Designing a nanobody against a bacterial 8-oxo-dGTP diphosphatase

The surface this nanobody covers is built from strands, helices and loops, with charged side chains lying beside small nonpolar patches. It belongs to a bacterial 8-oxo-dGTP diphosphatase.

Target sequence: MREVVGAAVVRGGAVLACRRTAPPEAAGRWEFPGGKVESGETPEAALTREVVEELGCTVVVEHWLDGAAAIGGSHRLRVAVVRLDEGEPRPVEHDAVRWLGADQLDEVDWLEPDRPFLAELAEVLRQDRGDRRDR

Starting nanobody: QVQLQESGGGLVQAGGSLRLSCTYSGQEFSYDLEGWFRQAPGKERETVATISKSGRSTQYADAVKGRFTISRDNAKDTVYLEMNSLKPEDTAVYYCASIQFVKSDWIVVNWGQGTQVTVSS

Every structure and outcome here is a computed prediction, not a laboratory measurement. Numbering is sequential along each chain and follows no antibody scheme. Each variant is made from, and compared with, the best so far, called the working design.

How is binding affected by F101Y+S104K, in the nanobody's CDR3? Positively, the prediction says, and both swaps are kept. Y101 preserves the ring's packing on target R20, P23 and A26, adding a hydrogen bond to R20 and contact with L111. Serine only grazed R20, whereas the long, positive K104 forms salt bridges with target E50, E54 and E93. Either swap could supply the gain.

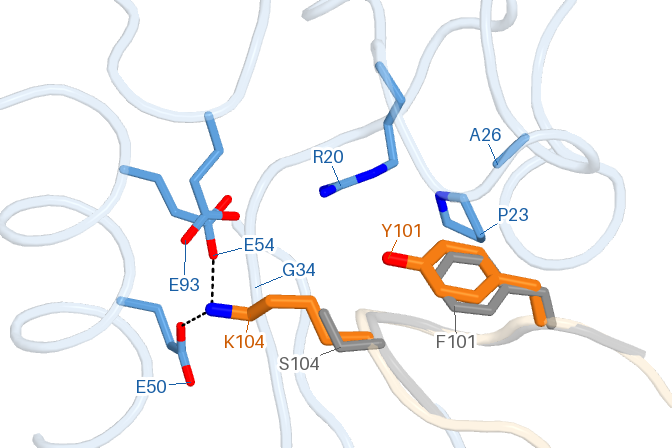
F101Y+S104K near target R20, E50, E54 and E93, with old side chains gray, new ones orange and target residues blue. Each close-up shows one of several predicted models, with close polar atoms joined by dashes; the text goes by what most predictions agree on, which may be fewer bonds.

Does the K104A+V109N variant lose affinity? Yes, the predicted loss is large. Alanine has neither the reach nor the charge for the target's glutamates, and N109, later in CDR3, gives up valine's packing on target I71. The nanobody also shifts its pose.

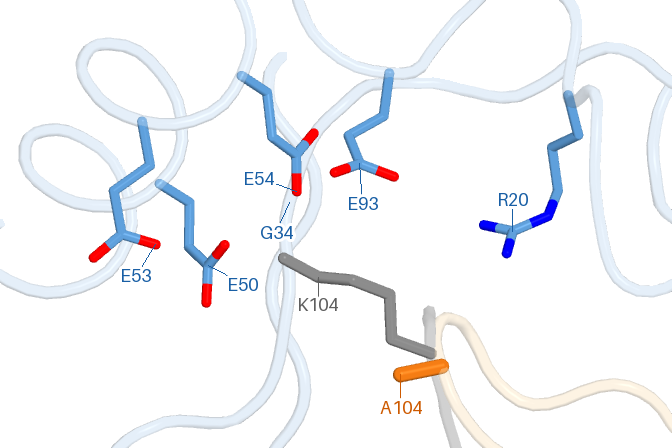
K104A beside target E50, E53, E54 and E93.

Is there any binding benefit from L33H+K103L? None: it is a severe predicted liability. In the working design, CDR1's L33 rests on target E25. Binder K103 lies along target V4, G34 and L77, pairs with E31 and D114, and hydrogen-bonds to the F32 backbone. Leucine cannot make those polar bonds, a likely cause, though the variant has no reliable pose to inspect.

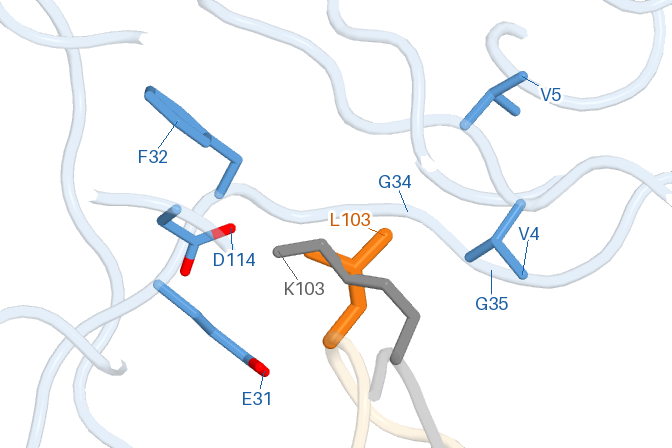
K103L among target V4, E31, F32 and D114.

How does D32P+I107T change affinity? It probably lowers it greatly, and the nanobody's placement becomes uncertain. Binder D32 touched target E25, while I107 lay against target I71 and H75. Proline may distort CDR1, and the smaller, polar threonine may cover that patch poorly.

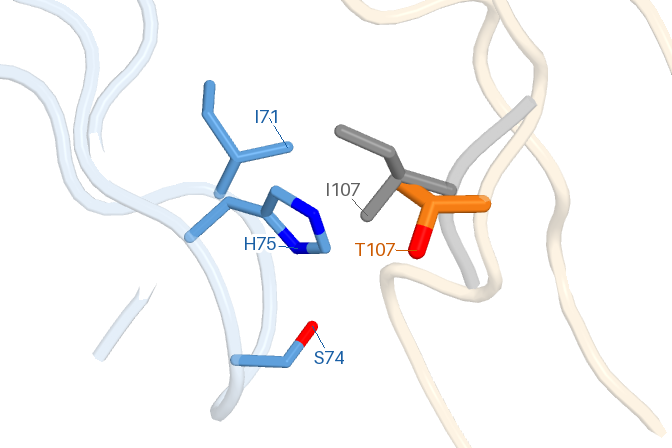
I107T laid onto the earlier pose, near target I71, S74 and H75.

Does D32E+Y101F+K103L+V108I gain or lose affinity against the working design? It is predicted to lose heavily, with no dependable pose. The swaps at binder 32 and 108 are conservative, and V108 only brushed target G72. Phenylalanine drops the hydroxyl at 101, but losing K103's charge is the stronger suspect.

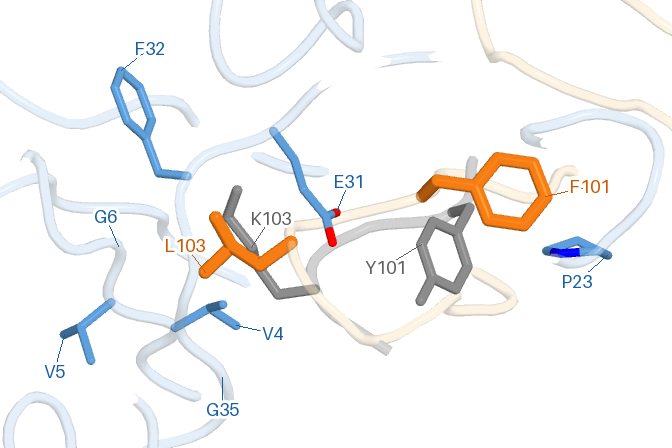
K103L+Y101F near target V4, P23, E31 and F32.

How is binding affected by D105R+V109A? Negatively, in the prediction. Binder D105 formed a salt bridge with target K36; arginine still touches that lysine but sets positive against positive. Alanine at 109 loses target I71 and merely skims G72. Repulsion and lost packing may both contribute.

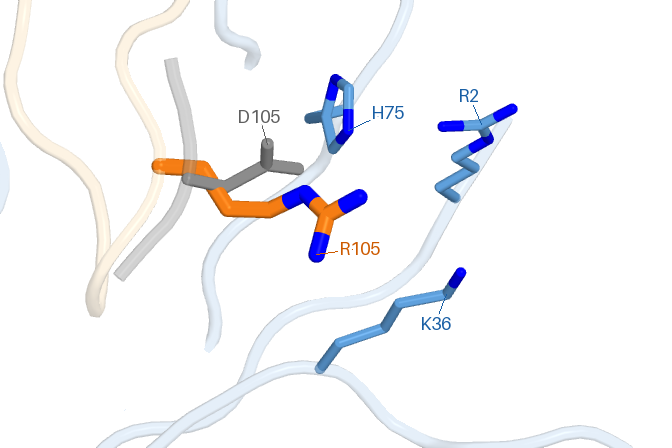
D105R beside target R2, K36 and H75.

Does the D32T+Y101D+V102N+I107V variant lose affinity? Yes, a great deal by prediction, and no convincing pose emerges. Besides altering CDR1, it removes the ring against target P23, makes the residue against I71 and P113 polar, and shortens the one against H75. Together these plausibly strip too much nonpolar surface from CDR3.

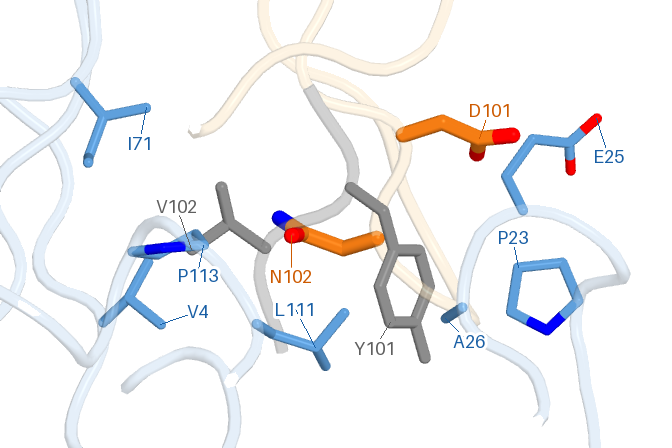
Y101D+V102N laid onto the earlier pose, near target P23, A26, I71 and P113.

Any benefit from L33M+S57A+Y101F+D105I? No benefit and no harm is predicted, so the working design stays. Binder 33 and CDR2's 57 lose touch with target E25. F101 keeps most of the ring's packing without the R20 hydrogen bond, and I105 leans on target K36 without a salt bridge. Those bonds look dispensable, unless the swaps offset one another.

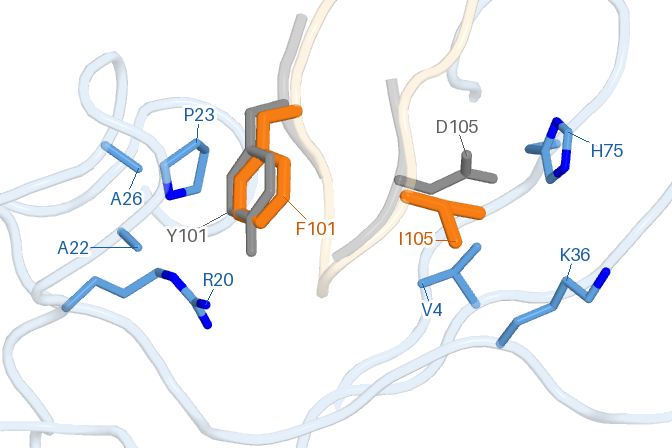
Y101F+D105I near target R20, P23, A26 and K36.

How does K104Y+V109F change affinity? It probably lowers it sharply, leaving no trustworthy pose. Tyrosine cannot replace lysine's charge beside target E50, E54 and E93, and phenylalanine may be too bulky where valine met target I71. As with K104A, position 109 changes too, so blaming the missing lysine remains an inference.

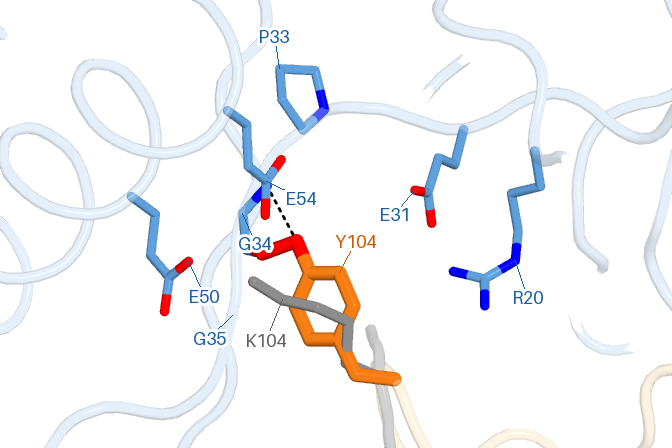
K104Y near target R20, E31, E50 and E54.

Does S57N+Q100L gain or lose affinity? It gains predicted affinity and becomes the working design. N57 only brushes target P24 and E25, L100 sits on target P113 as glutamine did, and binder V109 loses its packing on I71. Leucine may suit the nonpolar proline ring better, but the contacts do not clearly explain the gain.

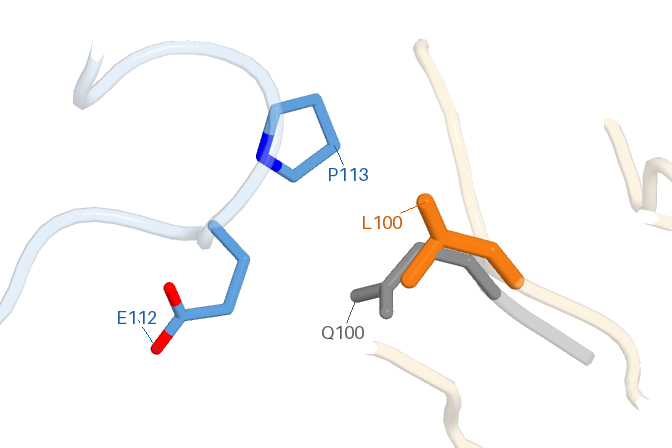
Q100L beside target E112 and P113.

How is binding affected by Y101F+I107V? Negatively, as modelled. Both positions keep their packing partners, but the hydrogen bond to target R20 goes, and binder K103 loses its E31 salt bridge and G34 contact. Binder D32 trades target E25 for R29 and E112. Since Y101F was tolerated in other company, the shorter valine may matter, although neither swap is isolated.

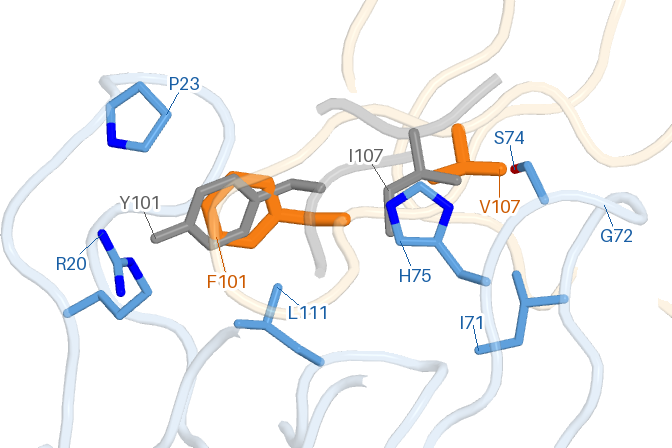
Y101F+I107V near target R20, P23, I71 and H75.

Does the Y101R+V102P+K103P+D105N variant lose affinity? Yes, the computed loss is large, and the nanobody cannot be placed reliably. Arginine brings positive charge toward target R20, and the side chains that paired with target E31, D114 and K36 are gone. Consecutive prolines may also reshape CDR3.

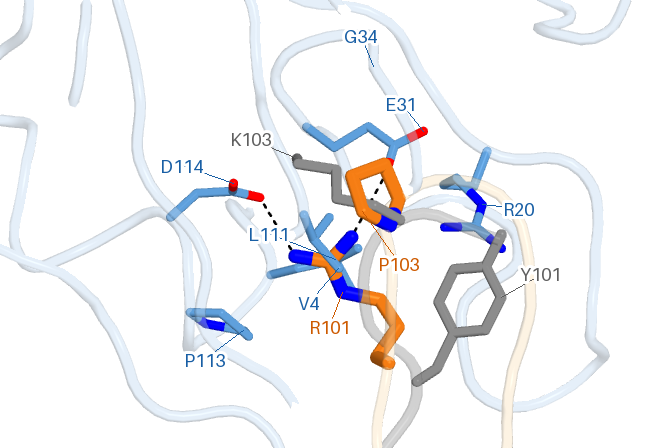
K103P+Y101R near target R20, E31, P113 and D114.

Is there any benefit from D32R+K103V? None; predicted binding is far worse, with no credible pose. Arginine might seem suited to target E25, but the short, neutral valine cannot replace lysine's bonds to target E31, F32 and D114. Every variant lacking K103 has fared badly, though always with other swaps present.

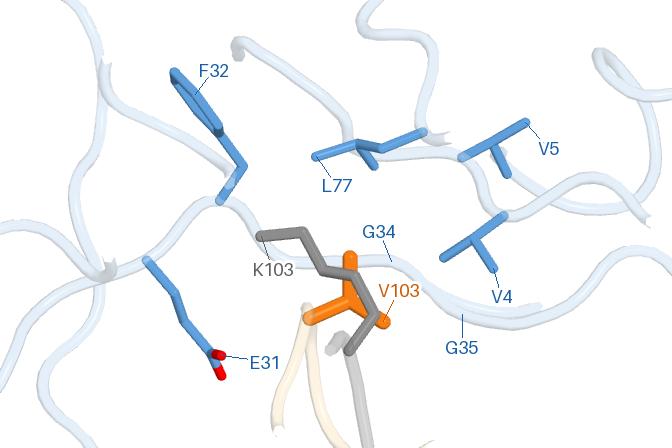
K103V among target V4, E31, F32 and L77.

How does D32Y+S52D+K53S+D105I change affinity? It probably raises it, and all four swaps are carried forward. In CDR2, K53 had no stable contact, whereas S53 packs against target E25 and hydrogen-bonds to it through both backbone and side chain. That may outweigh D52's like charge nearby. Y32 only grazes E25, and I105 keeps contact with target K36 but forfeits the salt bridge. Elsewhere, binder Y31 gains target R29, while Y101 loses L111 and V102 loses I71.

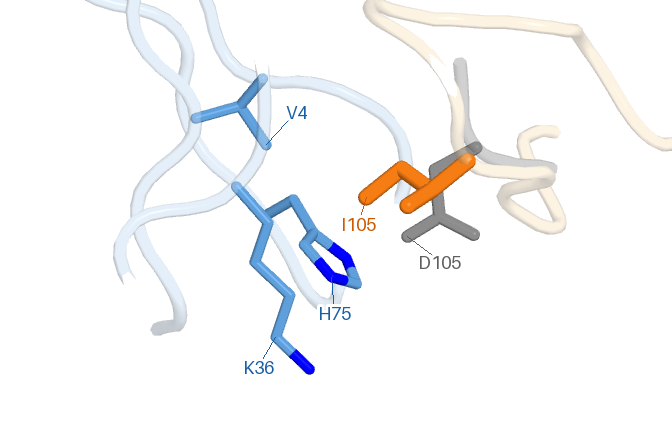
D105I beside target V4, K36 and H75.

Does D52S+S53K gain or lose affinity? It loses predicted affinity, so D52 and S53 stay. This reversal isolates the CDR2 pair. It relieves the like charge near target E25 but removes the hydrogen bonds there, and binder Y31 leaves target R29. A small hydrogen-bonding residue apparently serves E25 better than a flexible lysine, although positions 52 and 53 are not tested separately.

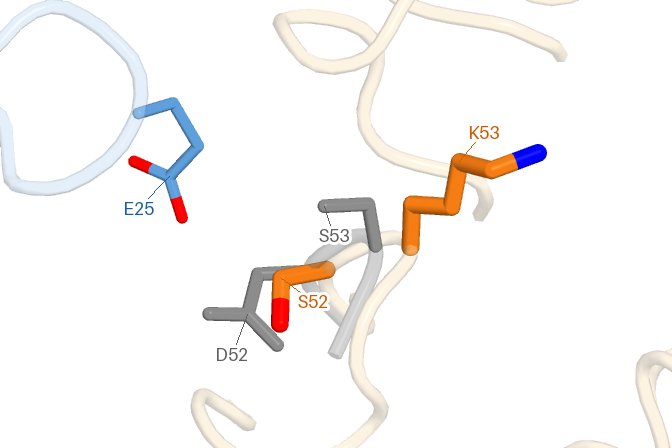
S53K+D52S near target E25, with the old binder laid onto the new pose.

How is binding affected by Y31H+S53H+Y101W+I107Y? Very negatively in the prediction, which yields no firm pose. Binder Y31 had rested on target R29 and E112. The other swaps enlarge side chains already fitted against target E25, R20 and I71, so crowding is a reasonable guess.

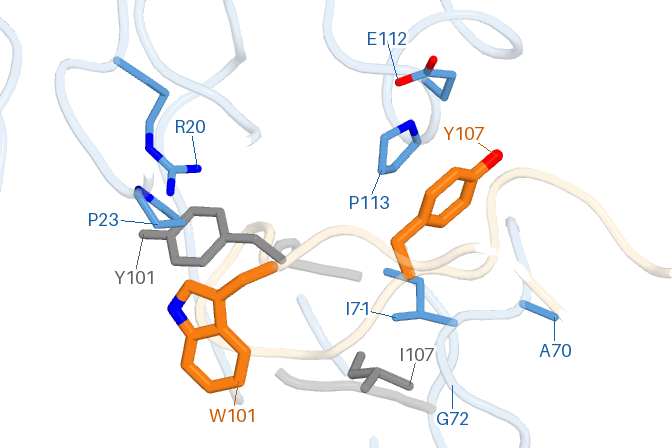
Y101W+I107Y near target R20, P23, I71 and P113.

The best design overall carries D32Y+S52D+K53S+S57N+Q100L+F101Y+S104K+D105I. It is predicted to bind far better than the start, with a confidently modelled interface.

Final sequence: QVQLQESGGGLVQAGGSLRLSCTYSGQEFSYYLEGWFRQAPGKERETVATIDSSGRNTQYADAVKGRFTISRDNAKDTVYLEMNSLKPEDTAVYYCASILYVKKIWIVVNWGQGTQVTVSS

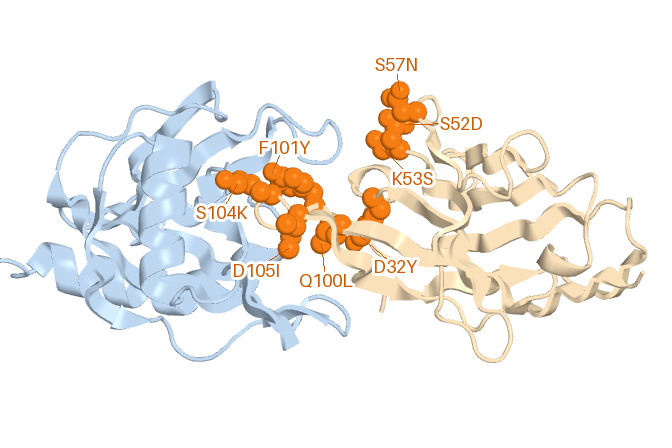
The whole final complex, with the target pale blue, the binder pale orange and side chains that differ from the start as orange spheres.

So what does this target want from a binder? The predictions favor long, positive side chains in CDR3: K103 reaching target E31, D114 and the F32 backbone, and K104 facing E50, E53, E54 and E93. Around them they favor aromatic and nonpolar packing, with Y101 on target R20, P23 and A26, L100 and V102 on P113, and I107 on I71 and H75. Binder W106, never varied, covers target P23 and E25. Outside CDR3, they favor the D52 and S53 pair beside target E25, with Y31 against R29 and E112.

Beside target K36, binder position 105 appears to accept aspartate or isoleucine, while arginine looks unfavorable. Although the evidence comes from combined swaps, the predictions also argue against removing either lysine, putting prolines in the contact loops, replacing the ring at 101 with a charge, or changing the size of I107.